# Reshaping a nanobody against Kribbella RidA

The target is enamine deaminase RidA (YjgF/YER057c/UK114 family) from Kribbella: MTIERSNPEGLHATPGYHHVTRVQADTLVYLAGQCPLQPSGELAPGGLEGQTAQVITNILTALESAGATPDQVVRTVIYVASSDRSDLSAVWDQVNASPIAAAFTTASTLLGVAQLGFPGQLVEIDVTAAL

The starting binder is a 125-residue nanobody: QVQLVESGGGVVQPGRSLRLSCAASGSISDIDIVGWYRQAPGKQRELVASILITNGRTNYADSVKGRFTISRDNSKNTMYLQMNSLKPEDTAVYYCYAIDYNLRGTKYTQPEVYWGQGTQVTVSS

Backbone model:
Amino acid sequence: MTIERSNPEGLHATPGYHHVTRVQADTLVYLAGQCPLQPSGELAPGGLEGQTAQVITNILTALESAGATPDQVVRTVIYVASSDRSDLSAVWDQVNASPIAAAFTTASTLLGVAQLGFPGQLVEIDVTAAL
Amino acid sequence: QVQLVESGGGVVQPGRSLRLSCAASGSISDIDIVGWYRQAPGKQRELVASILITNGRTNYADSVKGRFTISRDNSKNTMYLQMNSLKPEDTAVYYCYAIDYNLRGTKYTQPEVYWGQGTQVTVSS
């Protein structure tokens, strides 16, 4: 299994992710979009930051169950239900200061969206890993 | 464990101010974020304001932006909510909260949330 991350000349400098992730692997692991729900199904308290913390824990749980680690993540998409760009930056900073930070060195997308699926949900993260 | 004790609630007229306090004690060194929720009768708890311990970043509900200010006094392990220009819609029980994300070390567990017992704020003419 090989995962090669690169930033070609001619593309802008990035805040930690790579423009290109090239993968040769036997298995792809797709996580469902990870939502800020506690195991009980209740929305995690603490607003955007508390919800992001719960999503980080849920990603770690889901990756572990699949036998994957954050450095084997090859694609992320971060969805933030906010019209304020500072909220997007706050989520990016929080995930990059967490145990899953290695996952965000890969090809990554960060979006503000109008709504997410669960009532009160502010954040959701898609993760794909390779084994 | 972490204990949180609110104070400063009361009855005030619209347009007036109140300052709530939340004193924290116990194992507070691992707390990542603190803030305030409120619950009006018949409604769910809603986030009012929060402050991140590491960098001081604040968040406010849209309904309170420009009127409420969260702050901390680290020397007293106390958090404050300054509530200006109070409206009848601000009537609620106000709870302080603290969260330990539990994302330190080589193993992690579910985030832990600590709640105070609440203090009543009533805004009425």
């Amino acid at each position: 299994m090989t995962i090669e991350r690169s930033n070609p000349e001619g593309l802008h400098a990035t805040p930690g992710y790579h423009h290109v992730t090239r993968v040769q692997a036997d298995t792809l692991v797709y996580l469902a979009g990870q939502c800020p729900l506690q195991p009980s199904g209740e929305l995690a308290p603490g607003g955007l930051e508390g919800q992001t913390a719960q999503v980080i824990t849920n990603i770690l749980t889901a990756l572990e169950s699949a036998g994957a680690t954050p450095d084997q993540v090859v694609r992320t998409v971060i969805y933030v239900a906010s019209s304020d760009r500072s909220d997007l930056s706050a989520v990016w900073d929080q995930v990059n200061a967490s145990p899953i930070a290695a996952a965000f060195t890969t090809a990554s997308t960060l979006l503000g969206v109008a709504q997410l699926g669960f009532p009160g949900q502010l954040v959701e993260i898609d993760v794909t890993a390779a084994l | 464990q972490v204990q949180l004790v609110e104070s400063g609630g009361g009855v005030v007229q619209p347009g007036r101010s109140l300052r709530l306090s939340c004193a924290a004690s116990g194992s507070i060194s691992d707390i990542d974020i603190v803030g305030w929720y409120r619950q009006a009768p018949g409604k769910q708890r809603e986030l009012v304001a929060s402050i991140l311990i590491t960098n001081g970043r604040t968040n406010y509900a849209d309904s309170v932006k420009g009127r409420f200010t969260i702050s901390r006094d680290n020397s007293k392990n106390t958090m404050y909510l300054q509530m200006n220009s109070l409206k009848p819609e601000d009537t609620a029980v106000y709870y302080c909260y603290a969260i330990d994300y539990n994302l330190r070390g080589t193993k992690y567990t579910q985030p832990e949330v600590y709640w105070g017992q609440g203090t009543q704020v009533t805004v009425s003419s």

The site centers on the target's helical stretch from Leu48 to Glu64, flanked by loop residues Pro39, Pro45, Gly46 and Pro99 and by a second helical patch around Asp87 and Ala90. The nanobody's CDR1 and CDR2 meet target Glu49, while CDR3 lies along the helix and reaches the loops. Numbering is sequential along each chain rather than by an antibody scheme.

None of these binders has been made or tested, so every structure and binding effect is a prediction. Each candidate is built on and compared with the baseline, the best design so far.

## CDR3, the loops and the helix

The first candidate carries Arg104Tyr, at a CDR3 position with no steady target contact. According to the prediction, it binds far worse than the baseline. The tyrosine finds no partner either. Binder Tyr108 gains target Glu64, but contacts with target Pro45, Glu49 and Ile56 are lost elsewhere. Local contacts do not explain this; the arginine may matter through loop shape or charge.

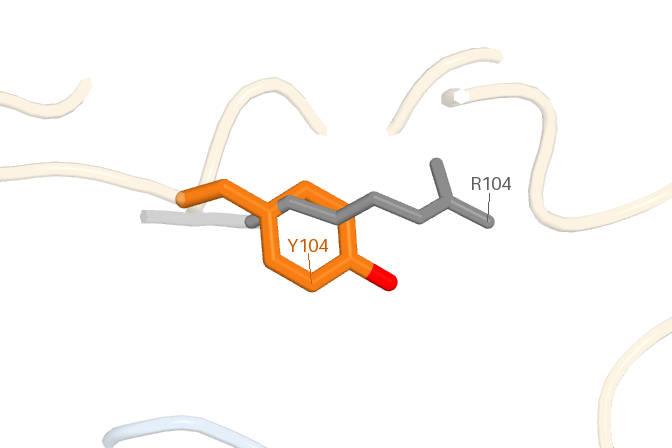
Arg104Tyr has no target residue close enough to draw; close-ups show old side chains in gray, new ones in orange and target residues in blue. These views use one predicted model apiece and draw its polar contacts as dashes; a bond that most other predictions lack is treated as absent in the text.

Ile99Tyr and Val113Met come together in CDR3, where the isoleucine grazes target Pro45, Gly46 and Gly50 and the valine rests on Pro45. With these mutations, predicted affinity falls sharply. The complex cannot be placed reliably. Both side chains grow, so crowding against the target's loop is plausible, though neither can be blamed alone.

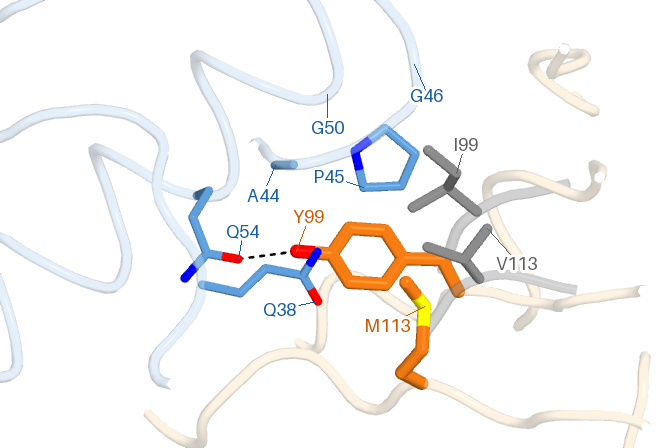
Ile99Tyr and Val113Met are shown with target Pro45, Gly46, Gly50 and Gln54.

Binder Gln110 lies against target Pro39 and hydrogen-bonds to target Gln54. If the binder takes on Gln110Glu, its predicted engagement is severely impaired. No dependable binding arrangement emerges. Glutamate keeps the shape but trades a hydrogen-bond donor for a negative charge, suggesting that the neutral amide matters here.

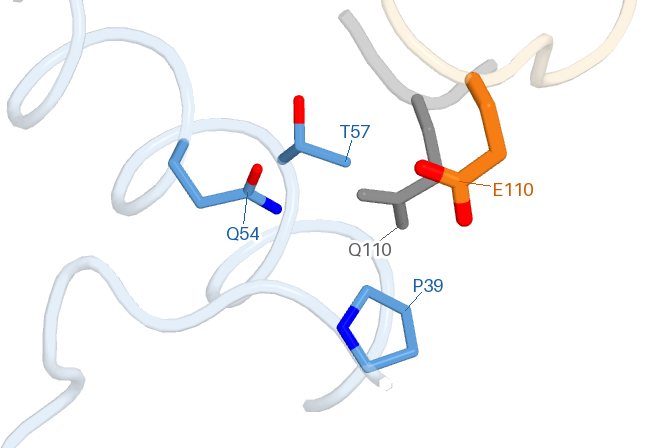
Gln110Glu, overlaid on the earlier pose, is shown with target Pro39, Gln54 and Thr57.

## CDR2 and CDR3 around Glu49, Ala53 and Ile56

The next candidate combines Leu52Phe, where the CDR2 leucine touches target Glu49, with Leu103Ala, where the CDR3 leucine packs against target Ile56 and Pro99. Predicted binding is greatly diminished. The nanobody shifts: Phe52 moves to target Asp93 and Gln94, Ala103 only brushes target residues 97 to 99, and binder Trp115 leaves target Pro45. Added bulk at one position, lost hydrophobic packing at the other, or both could be responsible.

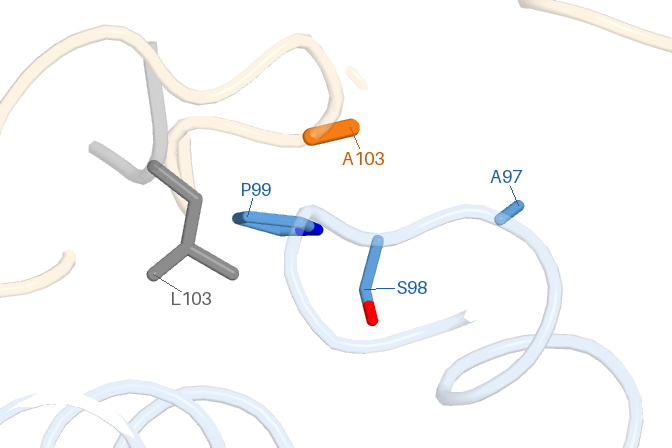
Leu103Ala is shown with target Ala97, Ser98 and Pro99, the old binder overlaid on the new pose.

Gln110Trp returns to the binder glutamine that meets target Pro39 and Gln54. Per the model, it probably impairs recognition severely. Again the binder finds no reliable placement. With neither glutamate nor a large indole tolerated, the position seems to select for both glutamine's size and its chemistry.

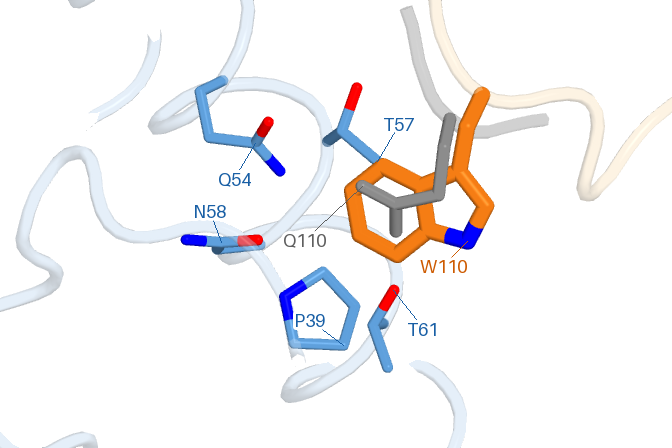
Tyr-free of any target change, Gln110Trp is overlaid on the earlier pose beside target Pro39, Gln54, Thr57, Asn58 and Thr61.

Tyr101Met replaces the CDR3 ring that sits on target Ala53. The variant is predicted to bind better and becomes the baseline. Methionine touches the same alanine, so the contacts alone do not explain the gain. A slim, flexible side chain may settle against the helix more easily than a rigid ring.

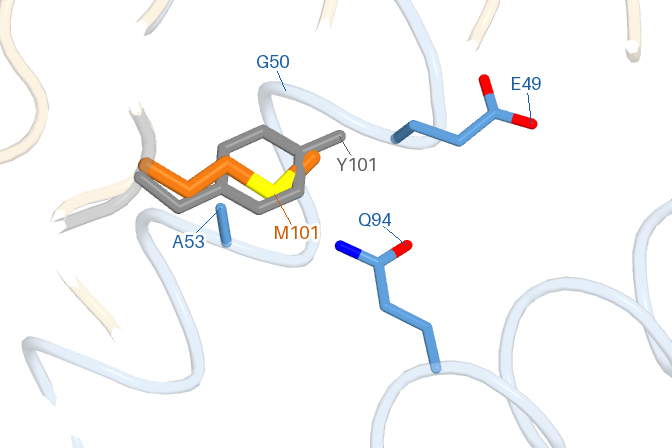
Tyr101Met is shown with target Glu49, Gly50, Ala53 and Gln94.

Leu52Phe is now paired with Leu103Pro. In the baseline, binder Leu52 touches target Glu49, and Leu103 covers target Ala53, Ile56 and Pro99. Modelled affinity drops steeply. The nanobody adopts a different pose, with Phe52 on target Asp93, Gln94 and Ala97 and Pro103 making no lasting contact. Proline shortens the side chain and constrains the backbone, but the phenylalanine, present in both displaced candidates, is also a suspect.

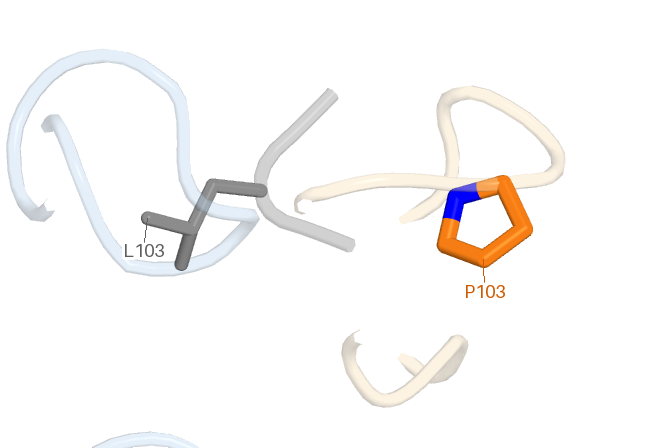
Leu103Pro is shown with the old binder overlaid on the new pose and no target residue close enough to draw.

## The acidic patch and the nonpolar surfaces

Binder Asn59 in CDR2 hydrogen-bonds to target Glu49, and Val113 rests on target Pro45. With Asn59Arg and Val113Thr, engagement is expected to be enhanced, and both are carried forward. Arg59 packs against target Leu48 and Glu49 and forms salt bridges with Glu49 and Asp87, while binder Arg57 gives up its own bridge to Asp87. Thr113, about the size of valine, stays on Pro45. Arginine suits this acidic patch, but it partly takes over its neighbor's job, and the gain cannot be assigned to either mutation.

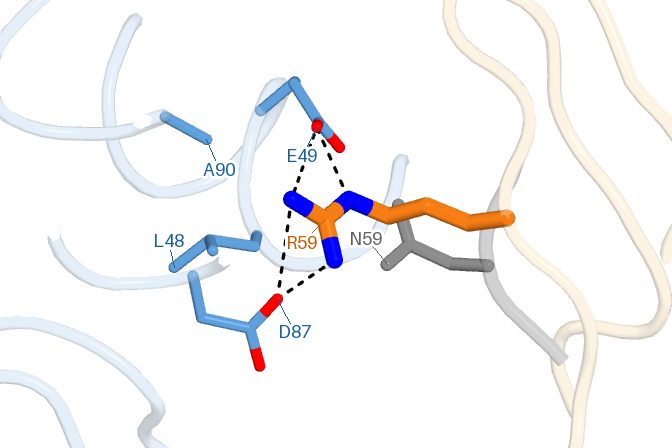
Asn59Arg is shown with target Leu48, Glu49, Asp87 and Ala90.

Leu103Arg alone changes the binder side chain covering target Ala53, Ile56 and Pro99. Predicted binding is diminished. The arginine only skims target Ser98 and Pro99. Binder Tyr108 loses target Thr57 and Leu60, although binder Arg57 regains target Asp87. A charged group probably makes a poor substitute for leucine on this nonpolar patch.

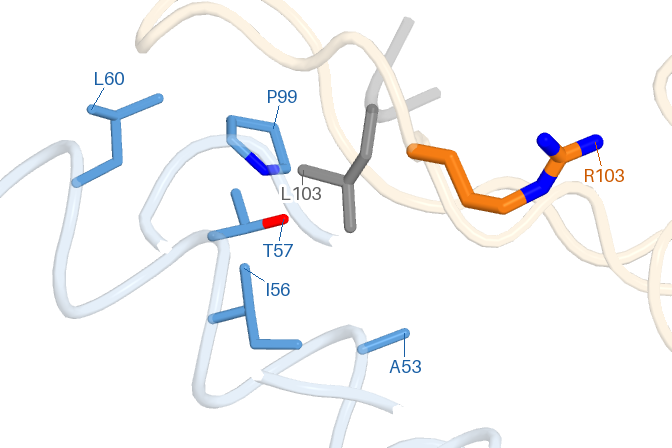
Leu103Arg is shown with target Ala53, Ile56, Thr57, Leu60 and Pro99.

Arg59Asn removes the arginine bridging target Glu49 and Asp87, while Leu103Tyr puts a ring in place of the leucine on that nonpolar patch. Per the model, the pair probably impairs recognition. Asn59 hydrogen-bonds to target Glu49, and binder Arg57 recovers target Asp87. Tyr103 reaches target Ile56, Ser98 and Pro99 but not Ala53. Binder Lys107 gains target Glu64, yet Tyr108 again leaves target Thr57 and Leu60. That recurring loss hints that larger residues at 103 disturb CDR3, though the reversion may also contribute.

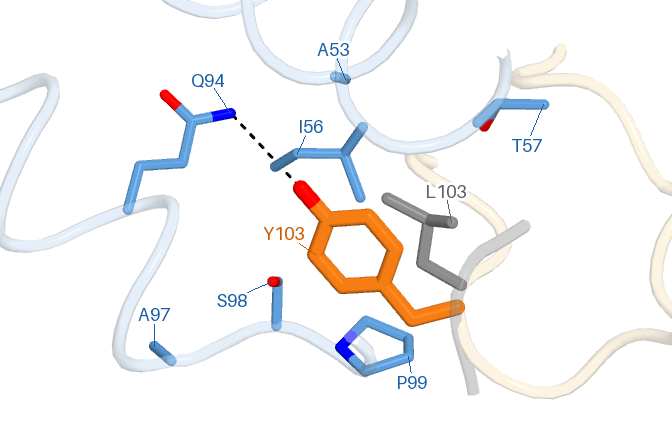
Leu103Tyr is shown with target Ala53, Ile56, Ser98 and Pro99.

Ile33Thr alters the CDR1 residue on target Glu49, and Thr113Tyr the CDR3 residue on target Pro45. According to the prediction, this variant binds far worse. Thr33 keeps Glu49, while Tyr113 spreads over target Ala44, Pro45 and Gly50 and hydrogen-bonds to Gln54 and the Gly50 backbone. However, the nanobody shifts toward target Gln94, losing contacts with target Leu48, Ala53 and Ala90. The ring may buy its contacts by displacing the binder, though its effect is not isolated.

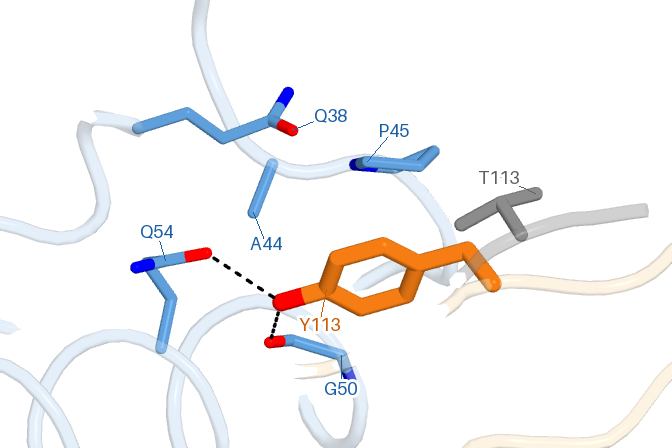
Thr113Tyr is shown with target Ala44, Pro45, Gly50 and Gln54.

## Packing around Glu49 and along the helix

Binder Ile33 lies against target Glu49, which Leu52 by now only grazes. With Ile33Leu and Leu52Val, computed affinity rises, and this candidate becomes the baseline. Leu33 touches target Gly46 as well as Glu49, and Val52 packs properly against Glu49. Together, these modest aliphatic changes seem to fit more snugly around the glutamate.

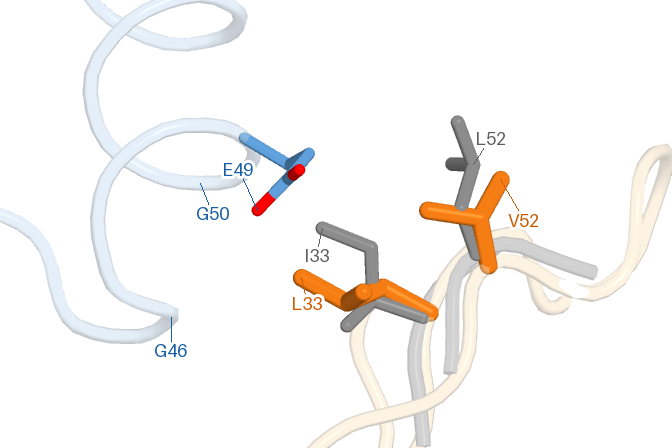
Ile33Leu and Leu52Val are shown with target Gly46, Glu49 and Gly50.

Next come Leu33Phe, at the contact with target Gly46 and Glu49, and Leu103Thr, at the contact with target Ala53, Ile56 and Pro99. Engagement is predicted to be badly impaired. The pose shifts, Phe33 trades target Gly46 for Gln94, and Thr103 touches only target Ser98. Binder Met101 slides off target Ala53 toward Gln94 and Ser98. As with the Leu52Phe pairs, a new ring near target Glu49 and a shorter residue 103 appear to unseat the binder.

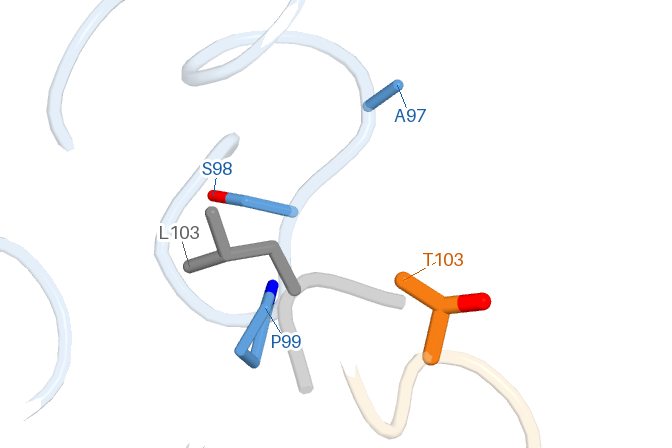
Leu103Thr is shown with target Ala97, Ser98 and Pro99, the old binder overlaid on the new pose.

Gln110Thr and Pro111Leu change adjacent CDR3 residues: the glutamine meets target Pro39 and Gln54, and the proline lies on target Ala53, Gln54 and Thr57. Modelled binding is greatly diminished. Thr110 touches only target Gln38, Leu111 misses target Thr57, and binder Leu103 loses its whole patch. Threonine is probably too short for the hydrogen bond, and removing proline may loosen the loop.

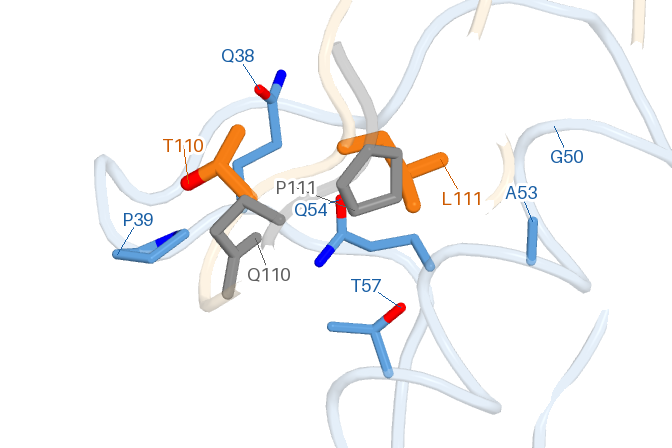
Gln110Thr and Pro111Leu are shown with target Gln38, Pro39, Ala53, Gln54 and Thr57.

Leu103Ile moves the branch point of the side chain on target Ala53, Ile56 and Pro99, while Thr113Leu enlarges the one on target Pro45. Per the model, recognition probably suffers greatly. Ile103 keeps Pro99 but trades the other two for target Leu60, and binder Met101 picks up target Ile56. Leu113 stays on Pro45, which binder Ile99 now loses. Shape seems to matter beyond hydrophobicity, at one position or both.

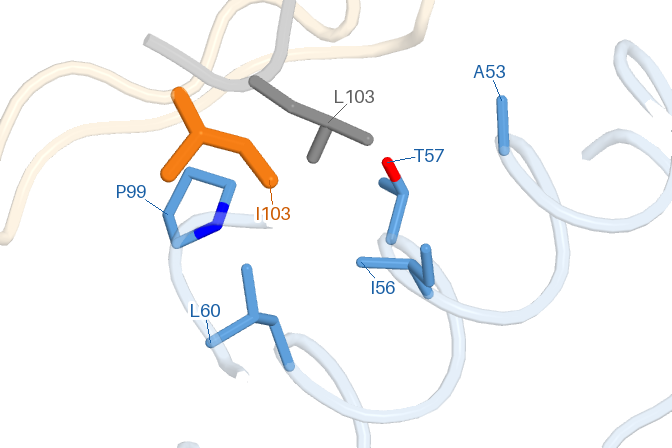
Leu103Ile is shown with target Ala53, Ile56, Leu60 and Pro99.

Arg59Phe replaces the arginine that touches target Leu48 and bridges Glu49 and Asp87, and Thr109Ala trims a CDR3 residue that just brushes target Thr57. According to the prediction, the variant binds about as well as the baseline, which is retained. Phe59 makes no stable contact, Ala109 remains marginal, and binder Arg57 reclaims target Asp87. That compensation may explain why Arg59 appears dispensable here.

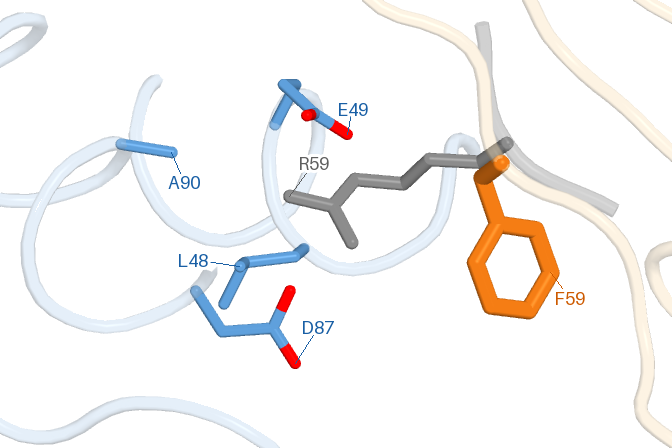
Arg59Phe is shown with target Leu48, Glu49, Asp87 and Ala90.

## The interface as a whole

The best design carries Ile33Leu, Leu52Val, Asn59Arg, Tyr101Met and Val113Thr. It has a confidently modelled interface and is predicted to bind far better than the starting nanobody.

Its sequence is: QVQLVESGGGVVQPGRSLRLSCAASGSISDIDLVGWYRQAPGKQRELVASIVITNGRTRYADSVKGRFTISRDNSKNTMYLQMNSLKPEDTAVYYCYAIDMNLRGTKYTQPETYWGQGTQVTVSS

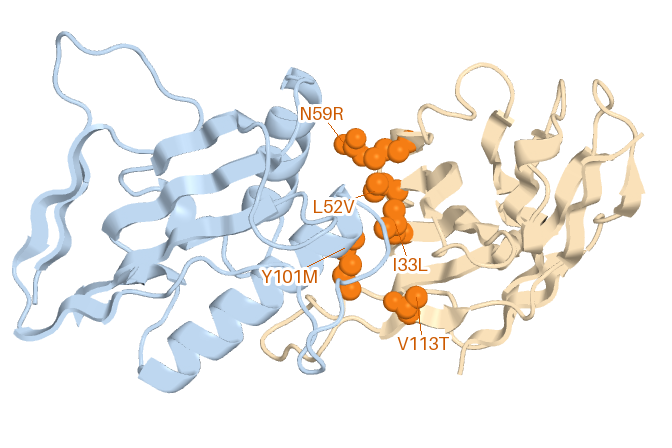
The final complex shows the target in pale blue, the binder in pale orange and the mutated side chains as orange spheres.

The predictions favor medium-sized, nonpolar side chains along the target's helix: binder Leu103 on target Ala53, Ile56 and Pro99, Met101 over target Ala53, and Leu33 and Val52 around target Glu49. They also favor Gln110 for its hydrogen bond to target Gln54, a small residue at 113 against target Pro45, and a CDR2 arginine for target Glu49 and Asp87, a role Arg57 seems able to fill alone. Binder Tyr108 and Pro111 cover more of the helix, and Arg104 is worth keeping despite lacking a steady contact.

They disfavor every tested replacement of binder Leu103 or Gln110, rings at 33, 52 or 99, and larger residues at 113, although much of this evidence comes from paired mutations. Above all, they favor keeping the nanobody seated along the helix, since contacts gained by drifting toward target Gln94 consistently accompany weaker predicted binding.